The binder, a nanobody, covers a helical surface of a CFEM domain-containing protein. Lysines and arginines give this surface positive charge, and among them lie glutamines, small residues such as glycine and alanine, and several hydrophobic side chains. All complexes described here are models, and each binding outcome is a prediction drawn from them rather than a measurement.

Target sequence: MKLTTLLAVTLATLAASQTINDVPKCAIPCLDDAIKSKTSCDVKDYKCVCKKENFRKVQGAATACVVQKCGSDVALQQVLPATRKLCAAQ

Starting nanobody sequence: QVQLQESGGGLVQPGGSLRLSCIASGRIDDDSNIGWFRQVPGKERTFVSGIRWENGSAYYVNSVKGRFTISRDRAKNTVYLQMNSLKPEDTAVYYCAAMEELMKFTYWGQGTQVTVSS

Predicted structure:
Amino acid sequence: MKLTTLLAVTLATLAASQTINDVPKCAIPCLDDAIKSKTSCDVKDYKCVCKKENFRKVQGAATACVVQKCGSDVALQQVLPATRKLCAAQ
Amino acid sequence: QVQLQESGGGLVQPGGSLRLSCIASGRIDDDSNIGWFRQVPGKERTFVSGIRWENGSAYYVNSVKGRFTISRDRAKNTVYLQMNSLKPEDTAVYYCAAMEELMKFTYWGQGTQVTVSS
Repeated sequence: MKLTTLLAVTLATLAASQTINDVPKCAIPCLDDAIKSKTSCDVKDYKCVCKKENFRKVQGAATACVVQKCGSDVALQQVLPATRKLCAAQ
Repeated sequence: QVQLQESGGGLVQPGGSLRLSCIASGRIDDDSNIGWFRQVPGKERTFVSGIRWENGSAYYVNSVKGRFTISRDRAKNTVYLQMNSLKPEDTAVYYCAAMEELMKFTYWGQGTQVTVSS
């Protein structure tokens, strides 16, 4: 009972942690800045960030920075899939 | 769903200029970005430039910085790409596209050919 509860919580936490770790590090400051400037979410509150209206604002504000810091290929092939997986897990 | 139509391509000498237009039918969300991509036969489409619809913030791939300028006219629902100091390596089909998700450009025009040759 206690072990089963700990395992369930750990599995959910690991899934969310692995999803954010897939986001290229060059994009993280861009996303954090967009979250701070365009939403009322805490930057690590991905449940808040991934709400449709918040995510749209973050996407719009972060894109120039992500392209400049990561390049367009990394943005499309790595940043986009990783952020989609992150928000699907919320 | 937005529909996009490019125009303004053509044949031009090296060092010349062209201005591409991308007219959107349907409303463009203020949080959207519109981008230009180009494709050489046999290769994948590559990013050229993008603009945030809300405030006109522009961004570019390094190979076109200082030569290309992206702009938009909200009243005409149109994005422009002013291409100056054109080089033969700028020869491609140019597409405009609208962003649906972070860097996922989902709605595409039919393309307009740009040819730079002596």

Residues are numbered sequentially along each chain, without an antibody numbering scheme. Every edit is made in the binder, and each mutant is compared with the parent sequence, meaning the best design up to that point.

## Mutant 1: D29Y

D29Y, in CDR1, makes predicted binding weaker. In the parent sequence, binder D29 forms a salt bridge with target R56, whereas the neutral tyrosine only grazes that arginine. Elsewhere, binder F47 picks up target L76, binder L102 picks up target F55, and binder K104 no longer sits near the like charge of target R84. These apparent gains do not seem to make up for the lost ion pair. The parent sequence stays.

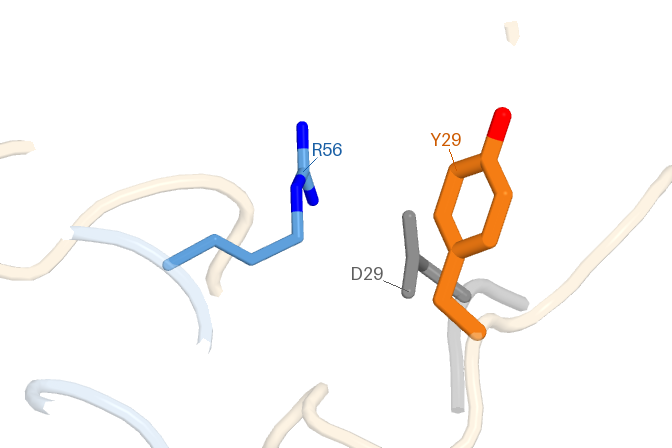
D29Y beside target R56, with the old side chain in gray, the new one in orange and the target's residues in blue. Each close-up shows one of several predicted models, with close polar atoms joined by dashes; the description keeps to bonds found in a majority of the models.

## Mutant 2: Y59L

Predicted affinity decreases sharply with Y59L in CDR2. The original tyrosine lies against target T63, A64 and V67, and with leucine the complex cannot be modeled with confidence. Leucine is hydrophobic too, but it is shorter and has no flat ring, so it probably cannot cover the same stretch of helix. Y59 is retained.

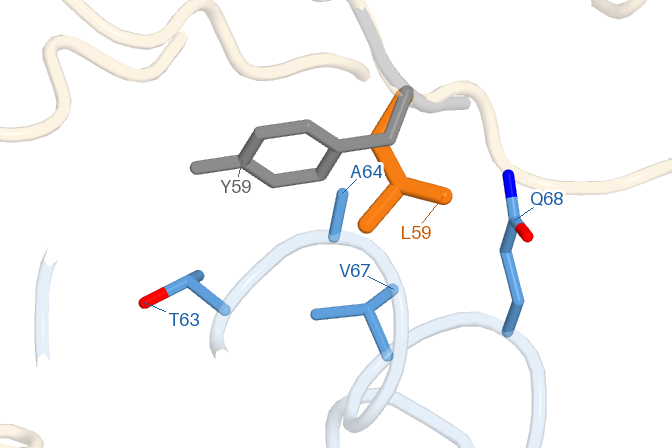
Y59L laid onto the parent's pose, with target T63, A64, V67 and Q68.

## Mutant 3: S57Y

With S57Y, also in CDR2, predicted affinity is essentially unchanged. Neither the serine nor the tyrosine makes a consistent contact with the target, so the added ring appears to have nothing to work on in this model. The edit is not carried forward.

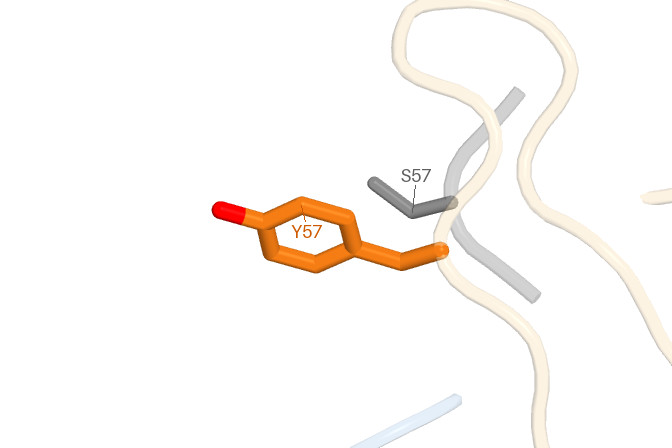
S57Y, with no target residue near enough to be drawn.

## Mutant 4: D31I

D31I, in CDR1, is predicted to impair binding severely. Binder D31 rests against target R56 and K57, a positively charged spot that suits a carboxylate. The isoleucine mutant has no reliable placement on the target. A plausible reading is that a branched hydrocarbon offers these charges nothing in exchange for the acid it replaces. The parent sequence stands.

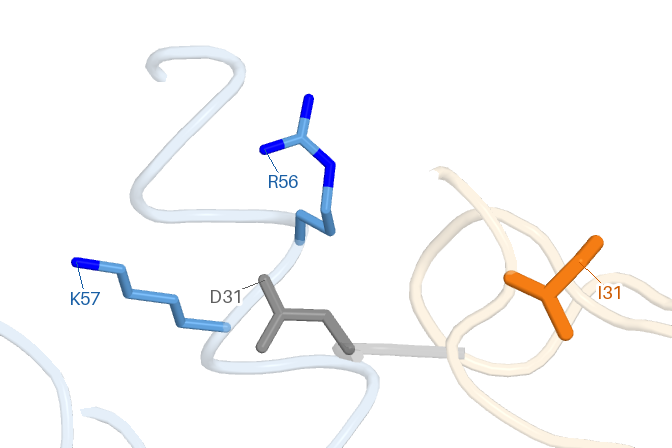
D31I laid onto the parent's pose, next to target R56 and K57.

## Mutant 5: D31S

The D31S mutant is inferior by the computed score. Serine trades the aspartate's contacts with target R56 and K57 for a hydrogen bond to R56, and the backbone of binder A58 gains a hydrogen bond to target Q68. The loss is milder than with isoleucine, which suggests that a small polar group does part of the job while the negative charge does it better. D31 remains.

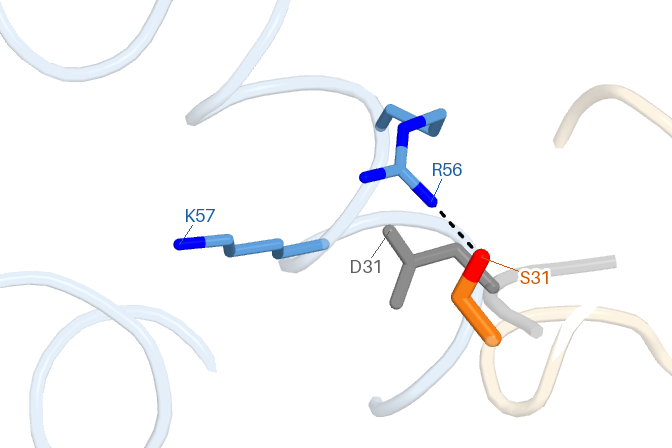
D31S with target R56 and K57.

## Mutant 6: N33S

Predicted binding is much weaker for N33S in CDR1. Binder N33 makes only light contact with target G60 and T63, yet shortening it to serine leaves the binding mode uncertain. Such faint contacts do not explain so large an effect. The amide may help shape the loop or reach the target's backbone, which glycine leaves exposed. The edit is dropped.

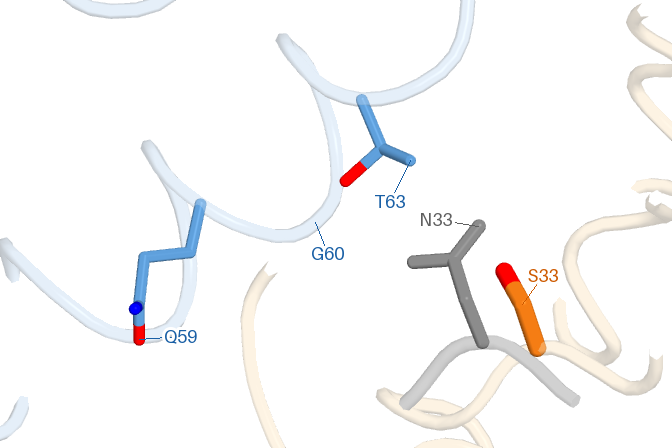
N33S near target Q59, G60 and T63.

## Mutant 7: E101S, L102I, M103Y

Together, the CDR3 edits E101S, L102I and M103Y give lower predicted affinity. In the parent sequence, E101 forms a salt bridge with target R84, L102 lies against target Q59, and M103 nestles among target T63, V67, A75 and L76. The mutant has no dependable pose from which to read new contacts. Losing a charge, moving a branch point and stiffening a flexible side chain could each matter, and their effects cannot be separated. None of the edits is kept.

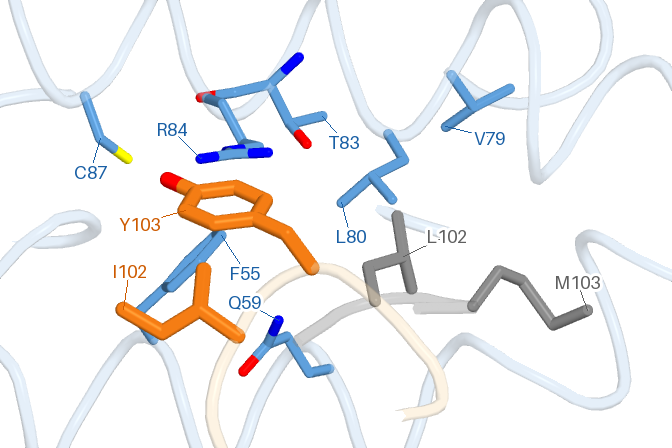
M103Y and L102I laid onto the parent's pose, with target residues including F55, Q59, L80 and R84.

## Mutant 8: S32A, M103E, K104G

Predicted affinity increases when S32A in CDR1 is combined with M103E and K104G in CDR3. Position 32 has no lasting target contact as either serine or alanine. Position 103 gives up the methionine's hydrophobic contacts, and both E103 and G104 merely brush target L80 and R84. Removing K104 ends its like-charge encounter with R84. Meanwhile, binder F37 and F105 settle against target L76, and binder L102 meets target F55.

A more negative CDR3 should suit this basic surface, and glycine may let the loop rearrange so that the phenylalanines take over L76. No single edit can be credited, however. The triple mutant becomes the parent sequence.

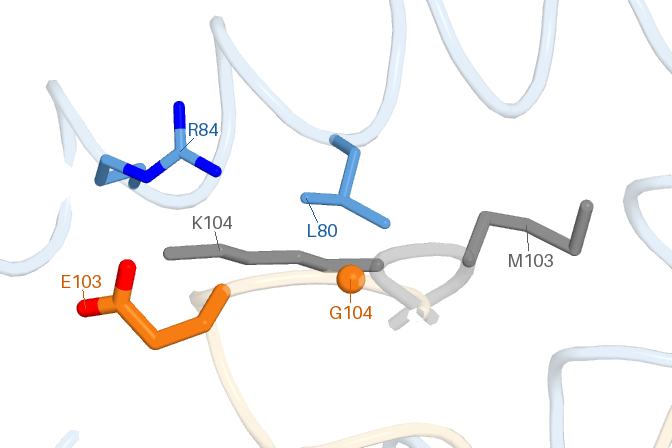
M103E and K104G near target L80 and R84, with the old binder laid onto the new pose.

## Mutant 9: N33Y, E100Y, F105W

N33Y in CDR1, with E100Y and F105W in CDR3, is predicted to impair binding. In the current parent, N33 hydrogen bonds to the backbone of target G60 and lies against T63. Y33 instead contacts target L76 and L80, and the whole binder shifts. Position 100 moves from a glancing contact with target Q59 to one with R84, while W105 keeps the contact with target L76 and adds a hydrogen bond to its backbone.

In the shifted pose, binder F37 leaves target L76 for Q77, binder F47 meets target D73, and the backbone of binder D31 bonds to target R84. D31 loses target K57, and D29 loses its salt bridge with R56. The larger rings seem to favor a different placement at the cost of the CDR1 anchors. The parent sequence is unchanged.

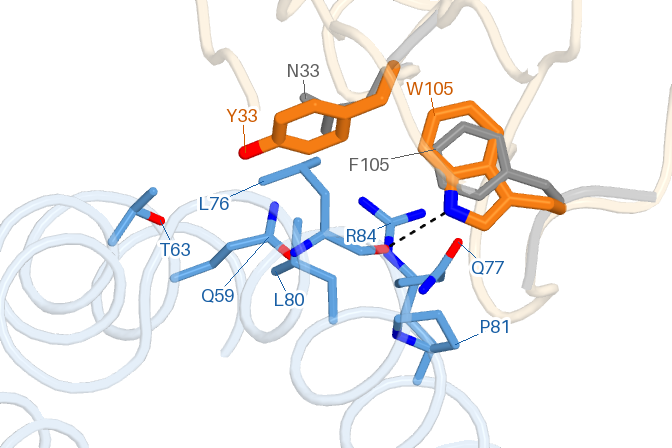
N33Y and F105W with target residues including T63, L76, L80 and R84, the old binder laid onto the new pose.

## Mutant 10: D31T, E100L, G104K

With D31T, E100L and G104K, predicted affinity is far lower. In the parent sequence, D31 contacts target K57 and forms a salt bridge with R56, E100 skims target Q59, and G104 skims target L80 and R84. The mutant cannot be placed confidently. All three edits make the binder more positive against a basic surface, and the first agrees with the earlier losses at D31, although the blame cannot be divided. All are discarded.

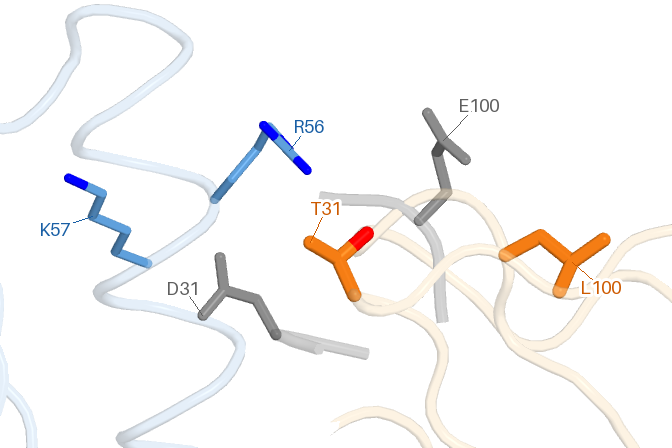
D31T and E100L, with target R56 and K57.

## Mutant 11: D29F, D31T, E101P

The combination of D29F, D31T and E101P is far inferior by the computed score. In the parent sequence all three acids engage target R56, the aspartates through salt bridges and E101 through close packing. Without them, no trustworthy pose emerges. Stripping the acids from around this arginine is a likely cause, and proline may also distort CDR3. The parent sequence stays.

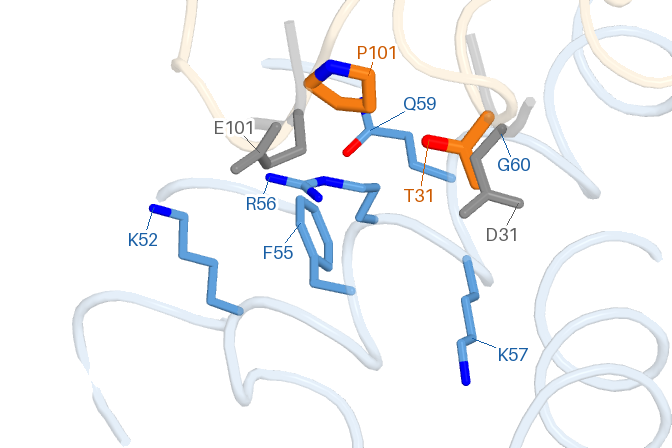
D31T and E101P, with target residues including R56, K57 and Q59.

## Mutant 12: S57Y

S57Y, now made on the parent carrying A32, E103 and G104, gives stronger predicted binding. The serine still has no regular partner, but the tyrosine now lies against target A64, whose small side chain leaves room for a ring. The same edit was neutral in mutant 3, so the intervening changes have presumably brought CDR2 within reach of the helix. Y57 joins the parent sequence.

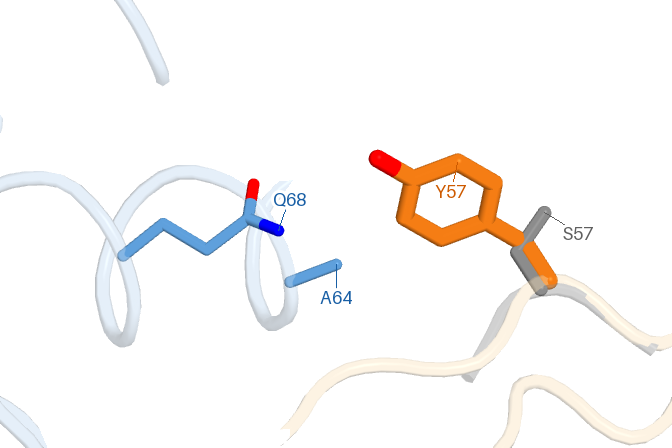
S57Y with target A64 and Q68.

## Mutant 13: Y57A, M99L, E103F

Predicted affinity decreases greatly with Y57A in CDR2 plus M99L and E103F in CDR3. Alanine loses the tyrosine's contact with target A64. L99 touches target Q59 and T63 just as the methionine does, and F103 replaces the glutamate's slight contacts with a hydrogen bond from its own backbone to target R84. Binder N33, F47 and Y59 also lose their contacts with target T63, V67 and Q68, respectively.

The interface thus loosens along the helix. Loss of the Y57 ring probably contributes, given mutant 12, but the other edits may share responsibility. The mutant is set aside.

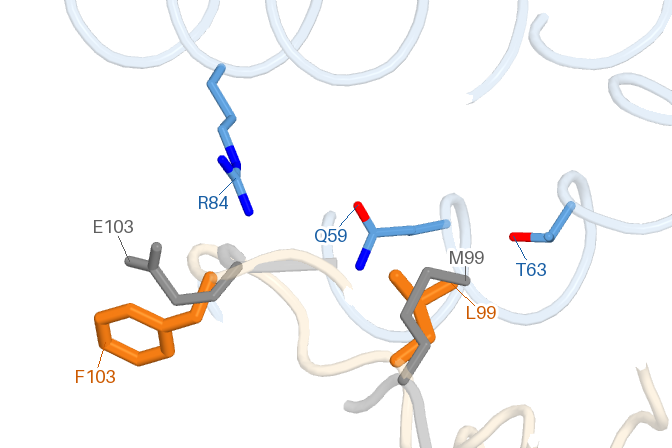
M99L and E103F with target Q59, T63 and R84.

## Mutant 14: D29E

For D29E, predicted binding is weaker. The aspartate forms a salt bridge with target R56, while the glutamate holds no steady contact despite carrying the same charge. The extra methylene probably misplaces the carboxylate or leaves it too mobile. As with tyrosine in mutant 1, the ion pair disappears, so D29 is kept.

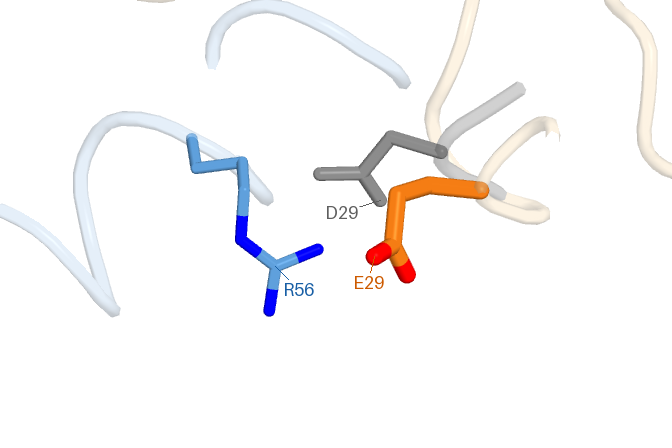
D29E near target R56.

## Mutant 15: E100Q

E100Q, in CDR3, is predicted to improve binding. The glutamate has no consistent target contact in this parent, and the glutamine only brushes target R56, so the contacts do not account for the gain. One possibility is that a neutral amide of similar size eases repulsion within a loop that also carries E101 and E103. Q100 is carried forward.

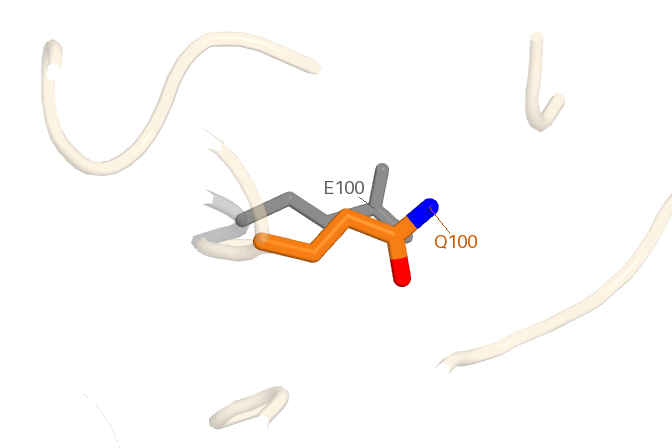
E100Q, with no target residue close enough to appear.

## Mutant 16: E101P

Predicted affinity is much lower with E101P alone. The backbone of binder E101 hydrogen bonds to target Q59, whereas the proline lacks this bond and rests against target R56. Proline has no backbone NH and restricts the chain's geometry, either of which could break the bond, and the edit also removes an acid. The parent sequence keeps E101.

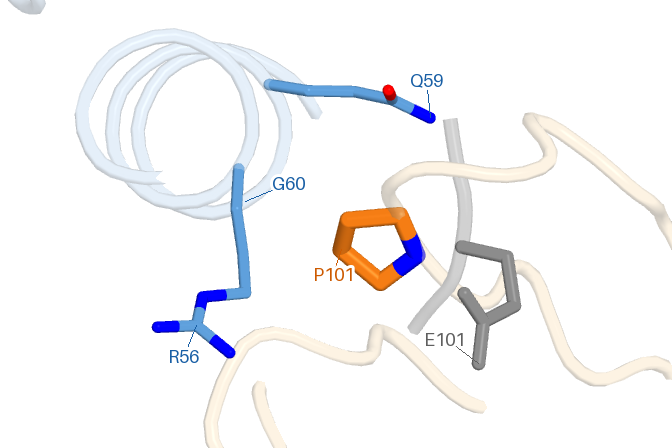
E101P with target R56, Q59 and G60.

## The resulting design

The best design overall is mutant 15, which carries S32A, S57Y, E100Q, M103E and K104G. Its predicted binding is much stronger than that of the starting nanobody, and its interface is modeled with confidence.

Final nanobody sequence: QVQLQESGGGLVQPGGSLRLSCIASGRIDDDANIGWFRQVPGKERTFVSGIRWENGYAYYVNSVKGRFTISRDRAKNTVYLQMNSLKPEDTAVYYCAAMQELEGFTYWGQGTQVTVSS

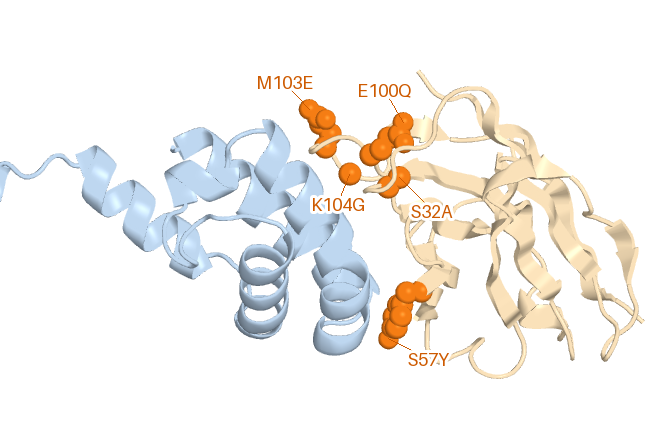
The whole final complex, with the target in pale blue, the binder in pale orange and the side chains that differ from the start as orange spheres.

## What the predictions favor on this target

At target R56 and K57, the predictions favor short acidic side chains. Binder D31 contacts both, and aspartate is also preferred at 29, although its salt bridge is not a steady feature of the final model.

Around target G60, they favor backbone recognition. Binder N33 and R52 both hydrogen bond to the G60 backbone, R52 despite the nearby positive charge of target K38. In CDR3, M99 covers target Q59 and T63, the E101 backbone bonds to Q59, and L102 lies against target F55 and R56.

Aromatic rings carry the rest. Binder Y59 spans target T63, A64, V67 and Q68, while Y57 covers A64 and hydrogen bonds to Q68. Binder F37, F47 and F105 gather around target L76. Neutral glutamine is preferred to glutamate at 100, and E103 with G104 is favored as part of a set that includes A32.

The models argue against removing the CDR1 acids, lengthening D29, shrinking N33 or Y59, and placing proline at 101. Less directly, they also disfavor a lysine near target R84 and several new bulky rings introduced at once.